# Tuning a minibinder against an Enterobacterales protein

The target is a large polyvalent protein associated domain-containing protein from Enterobacterales, possibly a single domain of it.

Target sequence: MSYNDCIETGNGLFHHPTALKGRRFKMNTQKNETEITPVDVLVHWSESGDFPFENKTYSFEEFERAAALAASKTTEFYDKTKITVIFSNGIEYGCGLDLAAHDKKGFRDHCNKMIRYSDTPEGLDYYTRMGLIDCVNFLKSITWPTA

The site combines an exposed strand edge with neighboring helices. The 70-residue starting binder pairs its first strand with that edge and rests its other strands and tail against the helices.

Starting binder: MKKIILYFFWFRRKVVDEDGDDLDYYIIVVIVYDDDDDDDYVDVYVYTIYVDGDGRIVVDVEVYKAPPPF

The predicted pose of the binder on its target:
């Protein structure tokens, strides 16, 4: 049995997020021949726990500085601090500090954990049902900087 | 005493729908653990957030009882 809600392009299948089911997407044909790499890290927090939120941008090479700032703004009971990585194609992926690494390797390990689970039949079914296939496919597409 | 642990991640992407209109959307996943050790299943909240053609923010929420997504 095959799913028929995927739109195939010349470069493969494009899966819709669950909440966007029923919308038809074109695969973006404006091909960027450059690799998809992490570029910036955004830390976003609120001192008061309410608006306004503050933010600061670091380069990806400064990830550990960003993580240290994020950690310094996090409280035990309410984590309004976000760490978001911005990639060369404009996609953003972030996580809470509890999932986020203290360093680039830890962040990469988080991404790889999701990828590994998606490579199992159970994980693939799970991410498909939740509309997270686009996210996982994006994670698989990242070219990580050489250590 | 029970302990509730929250994990979350988010993903933002821009796509083009069939009408040629740009769709800029966020997915926020919140995972709620109860660390009572008796439950391999967690509550997973998946928020999809986008701005419609009128500039209004649309929020859709689905809730799953499922294993952790990693």
């Amino acid at each position: 049995m095959s799913y028929n809600d995927c739109i195939e392009t010349g470069n493969g299948l494009f899966h819709h997020p669950t909440a966007l089911k029923g919308r038809r997407f074109k695969m973006n044909t404006q091909k960027n021949e450059t690799e998809i790499t992490p570029v910036d890290v955004l830390v976003h927090w609120s001192e008061s726990g309410d608006f306004p939120f503050e933010n600061k941008t670091y380069s990806f090479e400064e990830f550990e500085r960003a993580a240290a700032l994020a950690a310094s703004k996090t409280t035990e009971f309410y984590d309004k601090t976000k760490i978001t990585v911005i990639f060369s194609n404009g996609i953003e992926y972030g996580c809470g500090l509890d999932l986020a690494a203290h360093d680039k390797k830890g962040f990469r390990d988080h991404c790889n954990k999701m990828i590994r689970y998606s490579d199992t039949p159970e994980g693939l079914d799970y991410y498909t049902r939740m509309g997270l296939i686009d996210c996982v496919n994006f994670l698989k597409s990242i070219t990580w900087p050489t250590a | 005493m029970k302990k509730i642990i929250l994990y979350f991640f988010w993903f933002r992407r821009k796509v083009v729908d069939e009408d040629g209109d740009d769709l800029d959307y966020y997915i926020i996943v919140v995972i709620v653990y109860d660390d009572d050790d008796d439950d391999d299943y967690v509550d997973v909240y998946v928020y999809t957030i986008y701005v419609d053609g009128d500039g209004r923010i649309v929020v859709d929420v689905e809730v799953y009882k499922a294993p952790p997504p990693f």

All structures and binding effects here are predicted by computation, not measured. Mutations are always in the binder, and target residues are marked as such.

## Trial 1: A66D, P67L, F70Y

A66 and P67, on strand 4, lie against target Y126, to which P67's backbone hydrogen-bonds. The tail residue F70 touches target L99. Predicted affinity falls, so the starting design remains the running best. No reliable pose emerges, but a charge beside the tyrosine ring and the loss of proline's rigidity could both hurt.

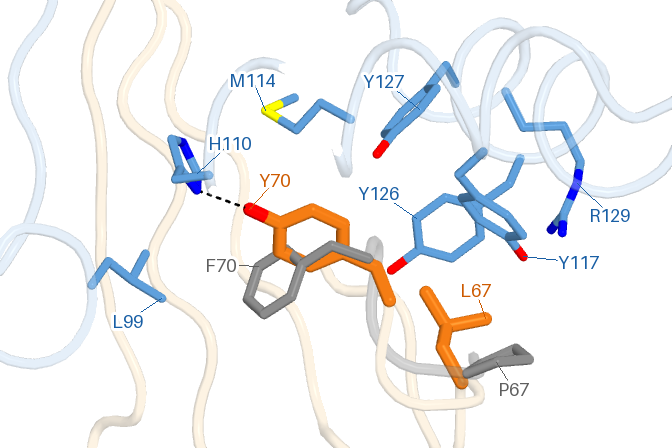
F70Y and P67L near target L99, Y126 and Y127, with old side chains gray, new ones orange and target residues blue. Here and below, any dashes link polar atoms that lie close in one sampled model; the discussion ignores those that don't recur across predictions.

## Trial 2: F11R, R13E, D17E, I27L

On strand 1, F11 nestles among target I91, Y93, D134, C135 and F138, while R13 touches target I91 and salt-bridges to target D134. D17 and I27 only graze the target. The variant underperforms badly in silico and is dropped. Its pose is uncertain, though it plausibly suffers from putting charge in a mostly nonpolar pocket and an acid beside an acid.

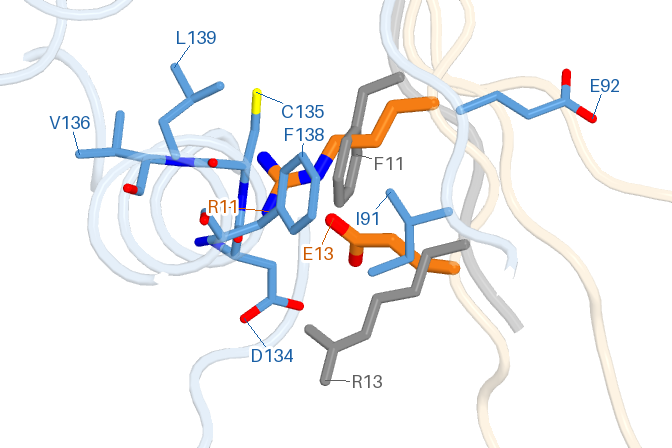
F11R and R13E laid onto the earlier pose, near target I91, D134 and F138.

## Trial 3: Y7F, Y25I, D60P

Y7 contacts target D98 and L99. Y25, on strand 2, touches target L20 and hydrogen-bonds to target D134, and D60 meets target A19. The set is computed to be unfavorable and is discarded. Without a trustworthy pose, the lost hydrogen bond and a proline disrupting strand 4 are only possible explanations.

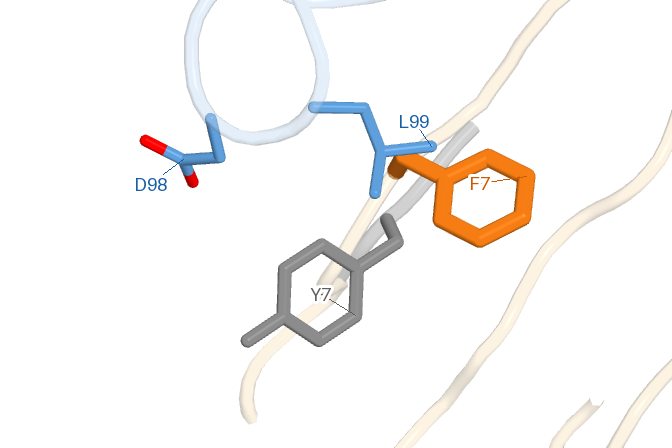
Y7F laid onto the earlier pose, beside target D98 and L99.

## Trial 4: F8E, I57V

F8, on strand 1, rests on target K82, C95 and G96, pairing backbones with the glycine. I57 has no lasting contact. Predicted affinity rises, making this the running best. E8 keeps the backbone bond and gains a salt bridge to target K82, while V57 stays clear. Charge complementarity is the likely benefit, although the pose also shifts.

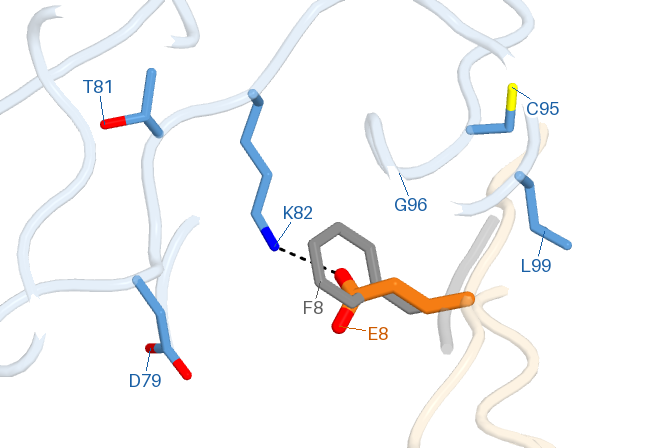
F8E beside target K82, C95 and G96.

## Trial 5: K14N, R56N, V58S

None of these residues, on strands 1 and 4, steadily touches the target. The variant outperforms the running best in silico and replaces it. N14 brushes target F25 and M27, and a shifted pose brings the binder's F9 onto target L132. That packing may help, but the mutated residues' own contacts explain little.

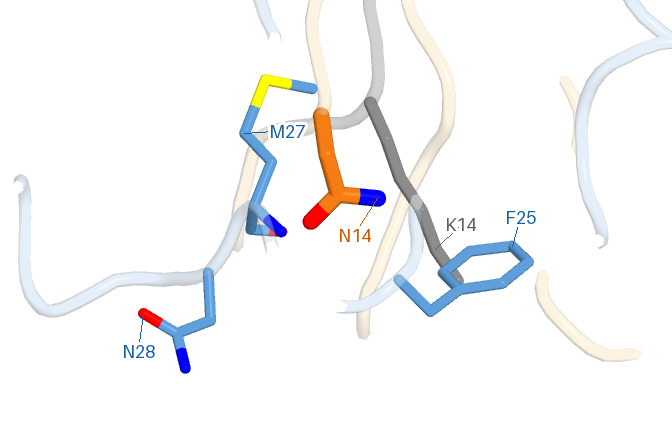
K14N near target F25, M27 and N28.

## Trial 6: V16T, D60E, Y64F

V16 and D60 now lack steady contacts. Y64, on strand 4, lies on target M130 and hydrogen-bonds to the backbone of target R129. Predicted affinity is essentially unchanged, and the mutations are not kept. F64 loses the hydrogen bond but leans on target R129, T16 pairs backbones with target K26, and E60 grazes target K21. Gains and losses may cancel.

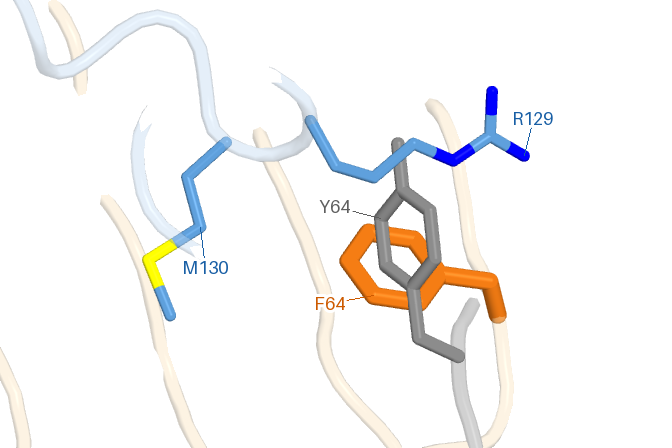
Y64F beside target R129 and M130.

## Trial 7: L6F, D24Q, Y64E

L6 skims target D98, D24 has no stable partner, and Y64 engages target R129 and M130. This combination underperforms in silico and is set aside. F6 and Q24 make only glancing contacts. E64 salt-bridges to target R129 and still touches target M130, but the binder's F9 leaves target L132 and its P67 loses a hydrogen bond. The new charge pair may not make up for those losses and the missing ring.

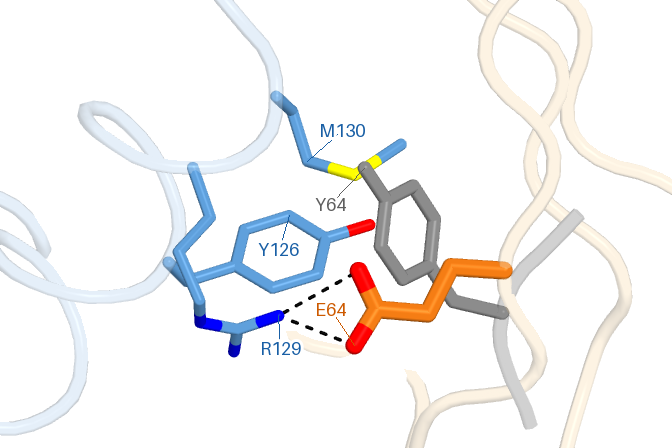
Y64E near target Y126, R129 and M130.

## Trial 8: Y7E, V16T, Y26T, V59E

Y7 sits against target L99 and Y26 against target P17, while V16 and V59 have no steady partners. The set is computed to be favorable and becomes the running best. E7 salt-bridges to target K113, despite the nearby negative charge of target D98. T16 hydrogen-bonds to target N28, T26 and E59 make no lasting contact, and the binder's F70 gains target Y117. The salt bridge probably contributes, though it is not tested alone.

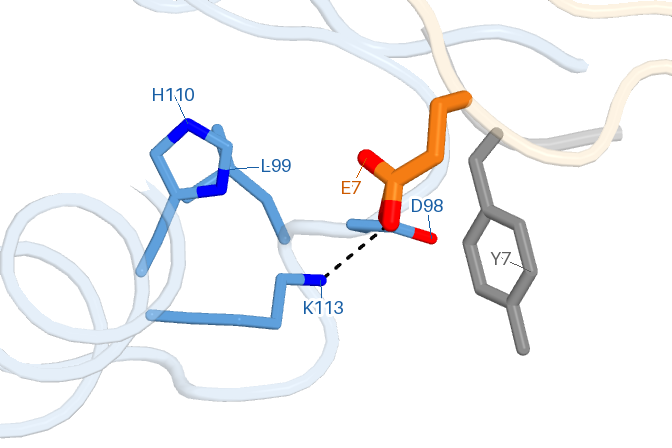
Y7E among target D98, L99, H110 and K113.

## Trial 9: L6R, W10E, Y45D, F70V

W10, on strand 1, covers target K82, G94 and C95, hydrogen-bonding to target T84 and the backbone of target G94. F70 rests on target K113, M114 and Y117. L6 and Y45 lack steady contacts. Predicted affinity falls sharply, and the running best stands. No dependable pose results, but removing both large interface rings likely sacrifices much buried surface.

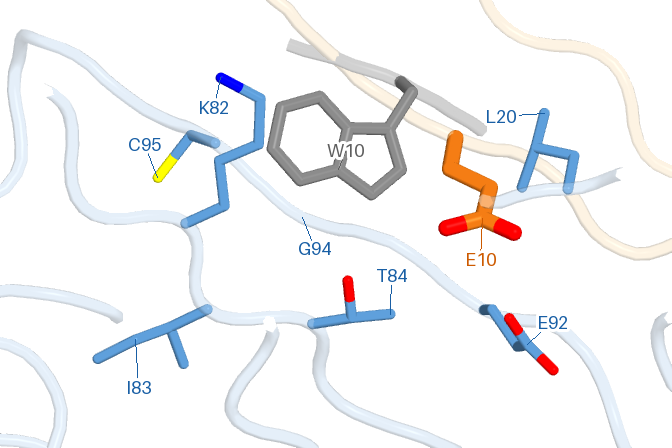
W10E laid onto the earlier pose, near target K82, T84, G94 and C95.

## Trial 10: K3N, W10T, D24I, A66W

W10 covers the target's strand edge and A66 touches target Y126. D24 grazes target F25, and K3 has no steady contact. The variant is computed to be unfavorable and is not kept. T10 retains the backbone pairing and hydrogen-bonds to target K82, but loses the tryptophan's packing. W66 spreads across target D125, Y126, R129 and M130, yet the binder's E7 loses its salt bridge as the pose moves. These losses seem to outweigh the added contact.

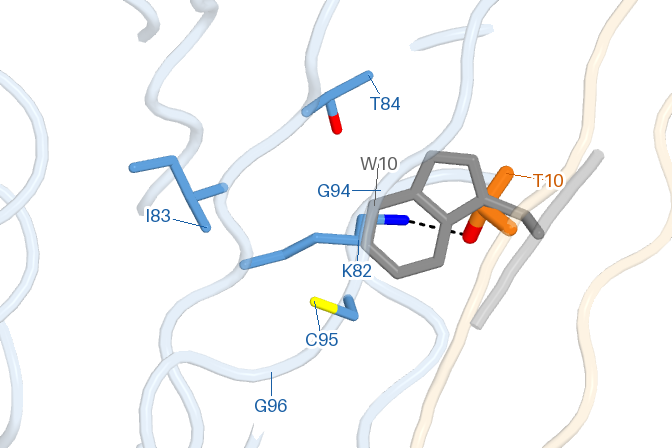
W10T beside target K82, T84 and G94.

## Trial 11: E8K, V32L, K65M

E8 salt-bridges to target K82, K65 brushes target R129, and V32 has no regular partner. Predicted affinity falls, and the variant is dropped. K8 keeps the backbone bond to target G96 but loses the salt bridge, while L32 and M65 stay clear. Together with trial 4, this suggests that the neighboring lysine favors an acid at position 8.

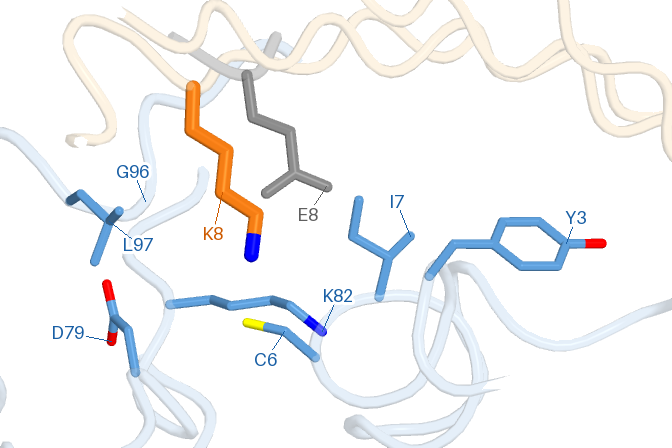
E8K near target D79, K82 and G96.

## Trial 12: F11V, R12N, V44I

F11 fills its pocket. R12 touches target R23 and holds target E92 through both backbone pairing and a salt bridge. V44, on strand 3, meets target Y126 and M130. In silico, the variant underperforms by a wide margin and is discarded. V11 reaches only target Y93 and C135, N12 loses the salt bridge, and I44 keeps the valine's contacts. The underfilled pocket and missing charge pair are the likely costs.

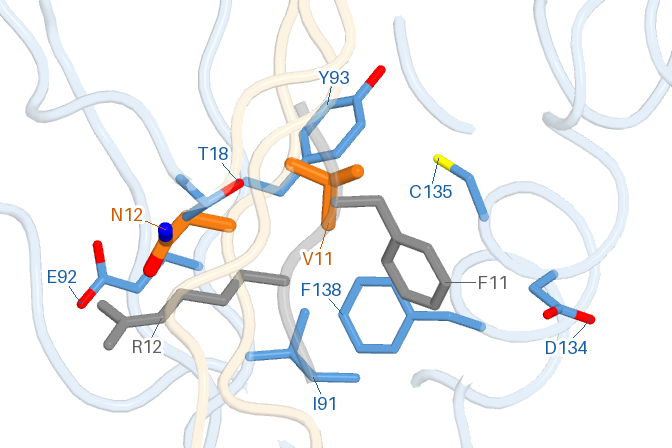
R12N and F11V near target E92, Y93, C135 and F138.

## Trial 13: L6A, Y64G, A66P

L6 has no steady contact, Y64 lies on target R129 and M130, and A66 meets target Y126. The set is computed to be strongly unfavorable and is left behind. A6, G64 and P66 hardly reach the target. The binder's E7 also loses its salt bridge, and its P69 leaves target Y117 and Y126. Since phenylalanine was tolerated at position 64, the ring may matter more than the hydroxyl.

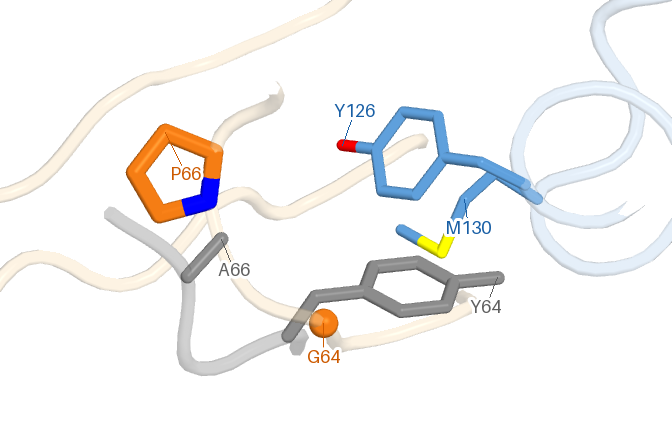
Y64G and A66P near target Y126 and M130, with the old binder laid onto the new pose.

## Trial 14: Y25R, T26L, P68I

Y25 and T26, on strand 2, have no steady partners in the current pose, and the tail's P68 skims target Y117. Predicted affinity rises, and this becomes the running best. R25 salt-bridges to target D134, L26 settles on target L20, and I68 makes no lasting contact. The binder's I49 and E59 also engage target K21. Idle positions probably benefit from chemistry matching their neighbors.

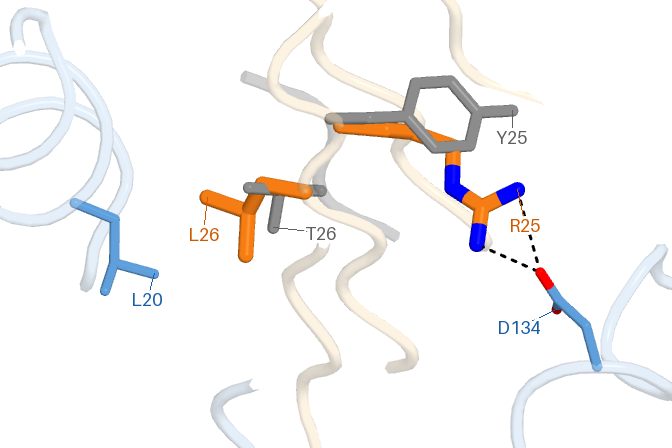
T26L and Y25R beside target L20 and D134.

## Trial 15: F11L, V51P, F70Y

F11 occupies its pocket, V51 grazes target R24, and F70 lies on target K113 and Y117. Predicted affinity falls steeply, leaving the running best in place. No convincing pose is found. Leucine may underfill the pocket, but proline could equally disturb strand 3, and F70Y cannot be cleared.

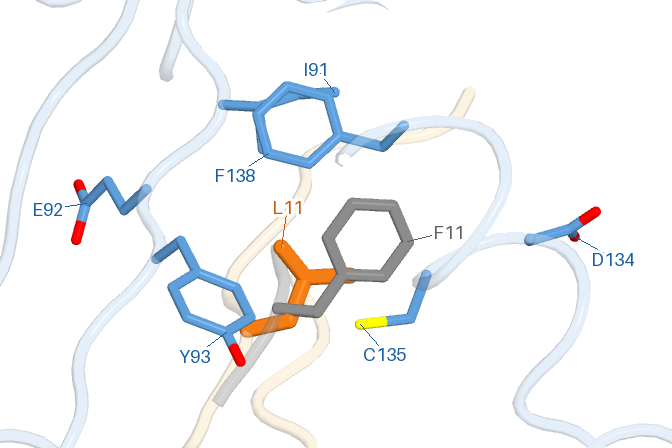
F11L among target I91, Y93, C135 and F138.

## Trial 16: W10L, R12W, E59Q, P69I

W10 and R12 grip the target's strand edge, with R12 salt-bridging to target E92. E59 pairs with target K21, and P69 touches target Y117 and Y126. The variant is computed to be highly unfavorable and is dropped. Its pose is unresolved, though losing these charge pairs and the ring at position 10 could account for the result.

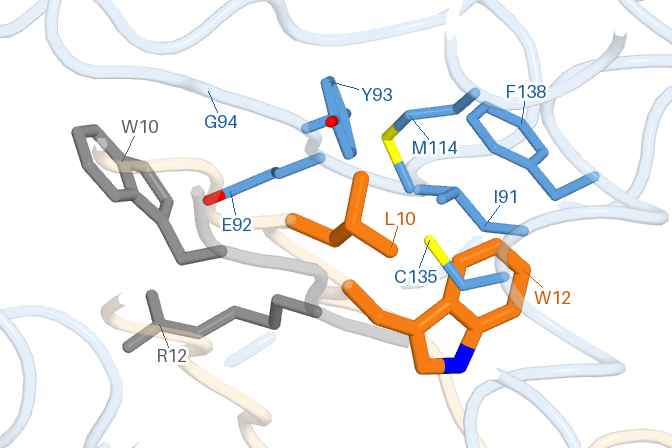
R12W and W10L laid onto the earlier pose, near target E92, Y93 and G94.

## The overall best design

The design from trial 14 is the best overall, and it far outperforms the start in silico. It carries Y7E, F8E, K14N, V16T, Y25R, Y26L, R56N, I57V, V58S, V59E and P68I.

Final binder: MKKIILEEFWFRRNVTDEDGDDLDRLIIVVIVYDDDDDDDYVDVYVYTIYVDGDGNVSEDVEVYKAPIPF

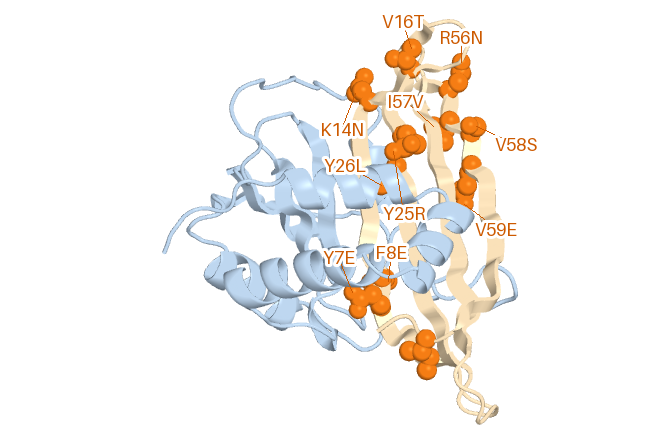
The final complex, with the target pale blue, the binder pale orange and side chains that differ from the start as orange spheres.

## What this target wants

The predictions favor a first strand that pairs with target E92, G94 and G96 and carries large aromatics: F9 against target Y93 and M114, W10 over target G94 and C95, and F11 in the pocket by target F138. On the helices, they favor a ring at position 64 over target M130, with nonpolar residues at 26 by target L20 and at 44, 66, 69 and 70 around target Y117 and Y126.

Around this core, they favor complementary charges: acids at binder positions 7, 8 and 59 facing target K113, K82 and K21, and arginines at 12 and 25 facing target E92 and D134.

They disfavor shrinking or charging W10, F11 or Y64, reversing the charge at position 8, removing R12, and adding prolines within strands. Because mutations always came in groups, each single-position preference remains an inference.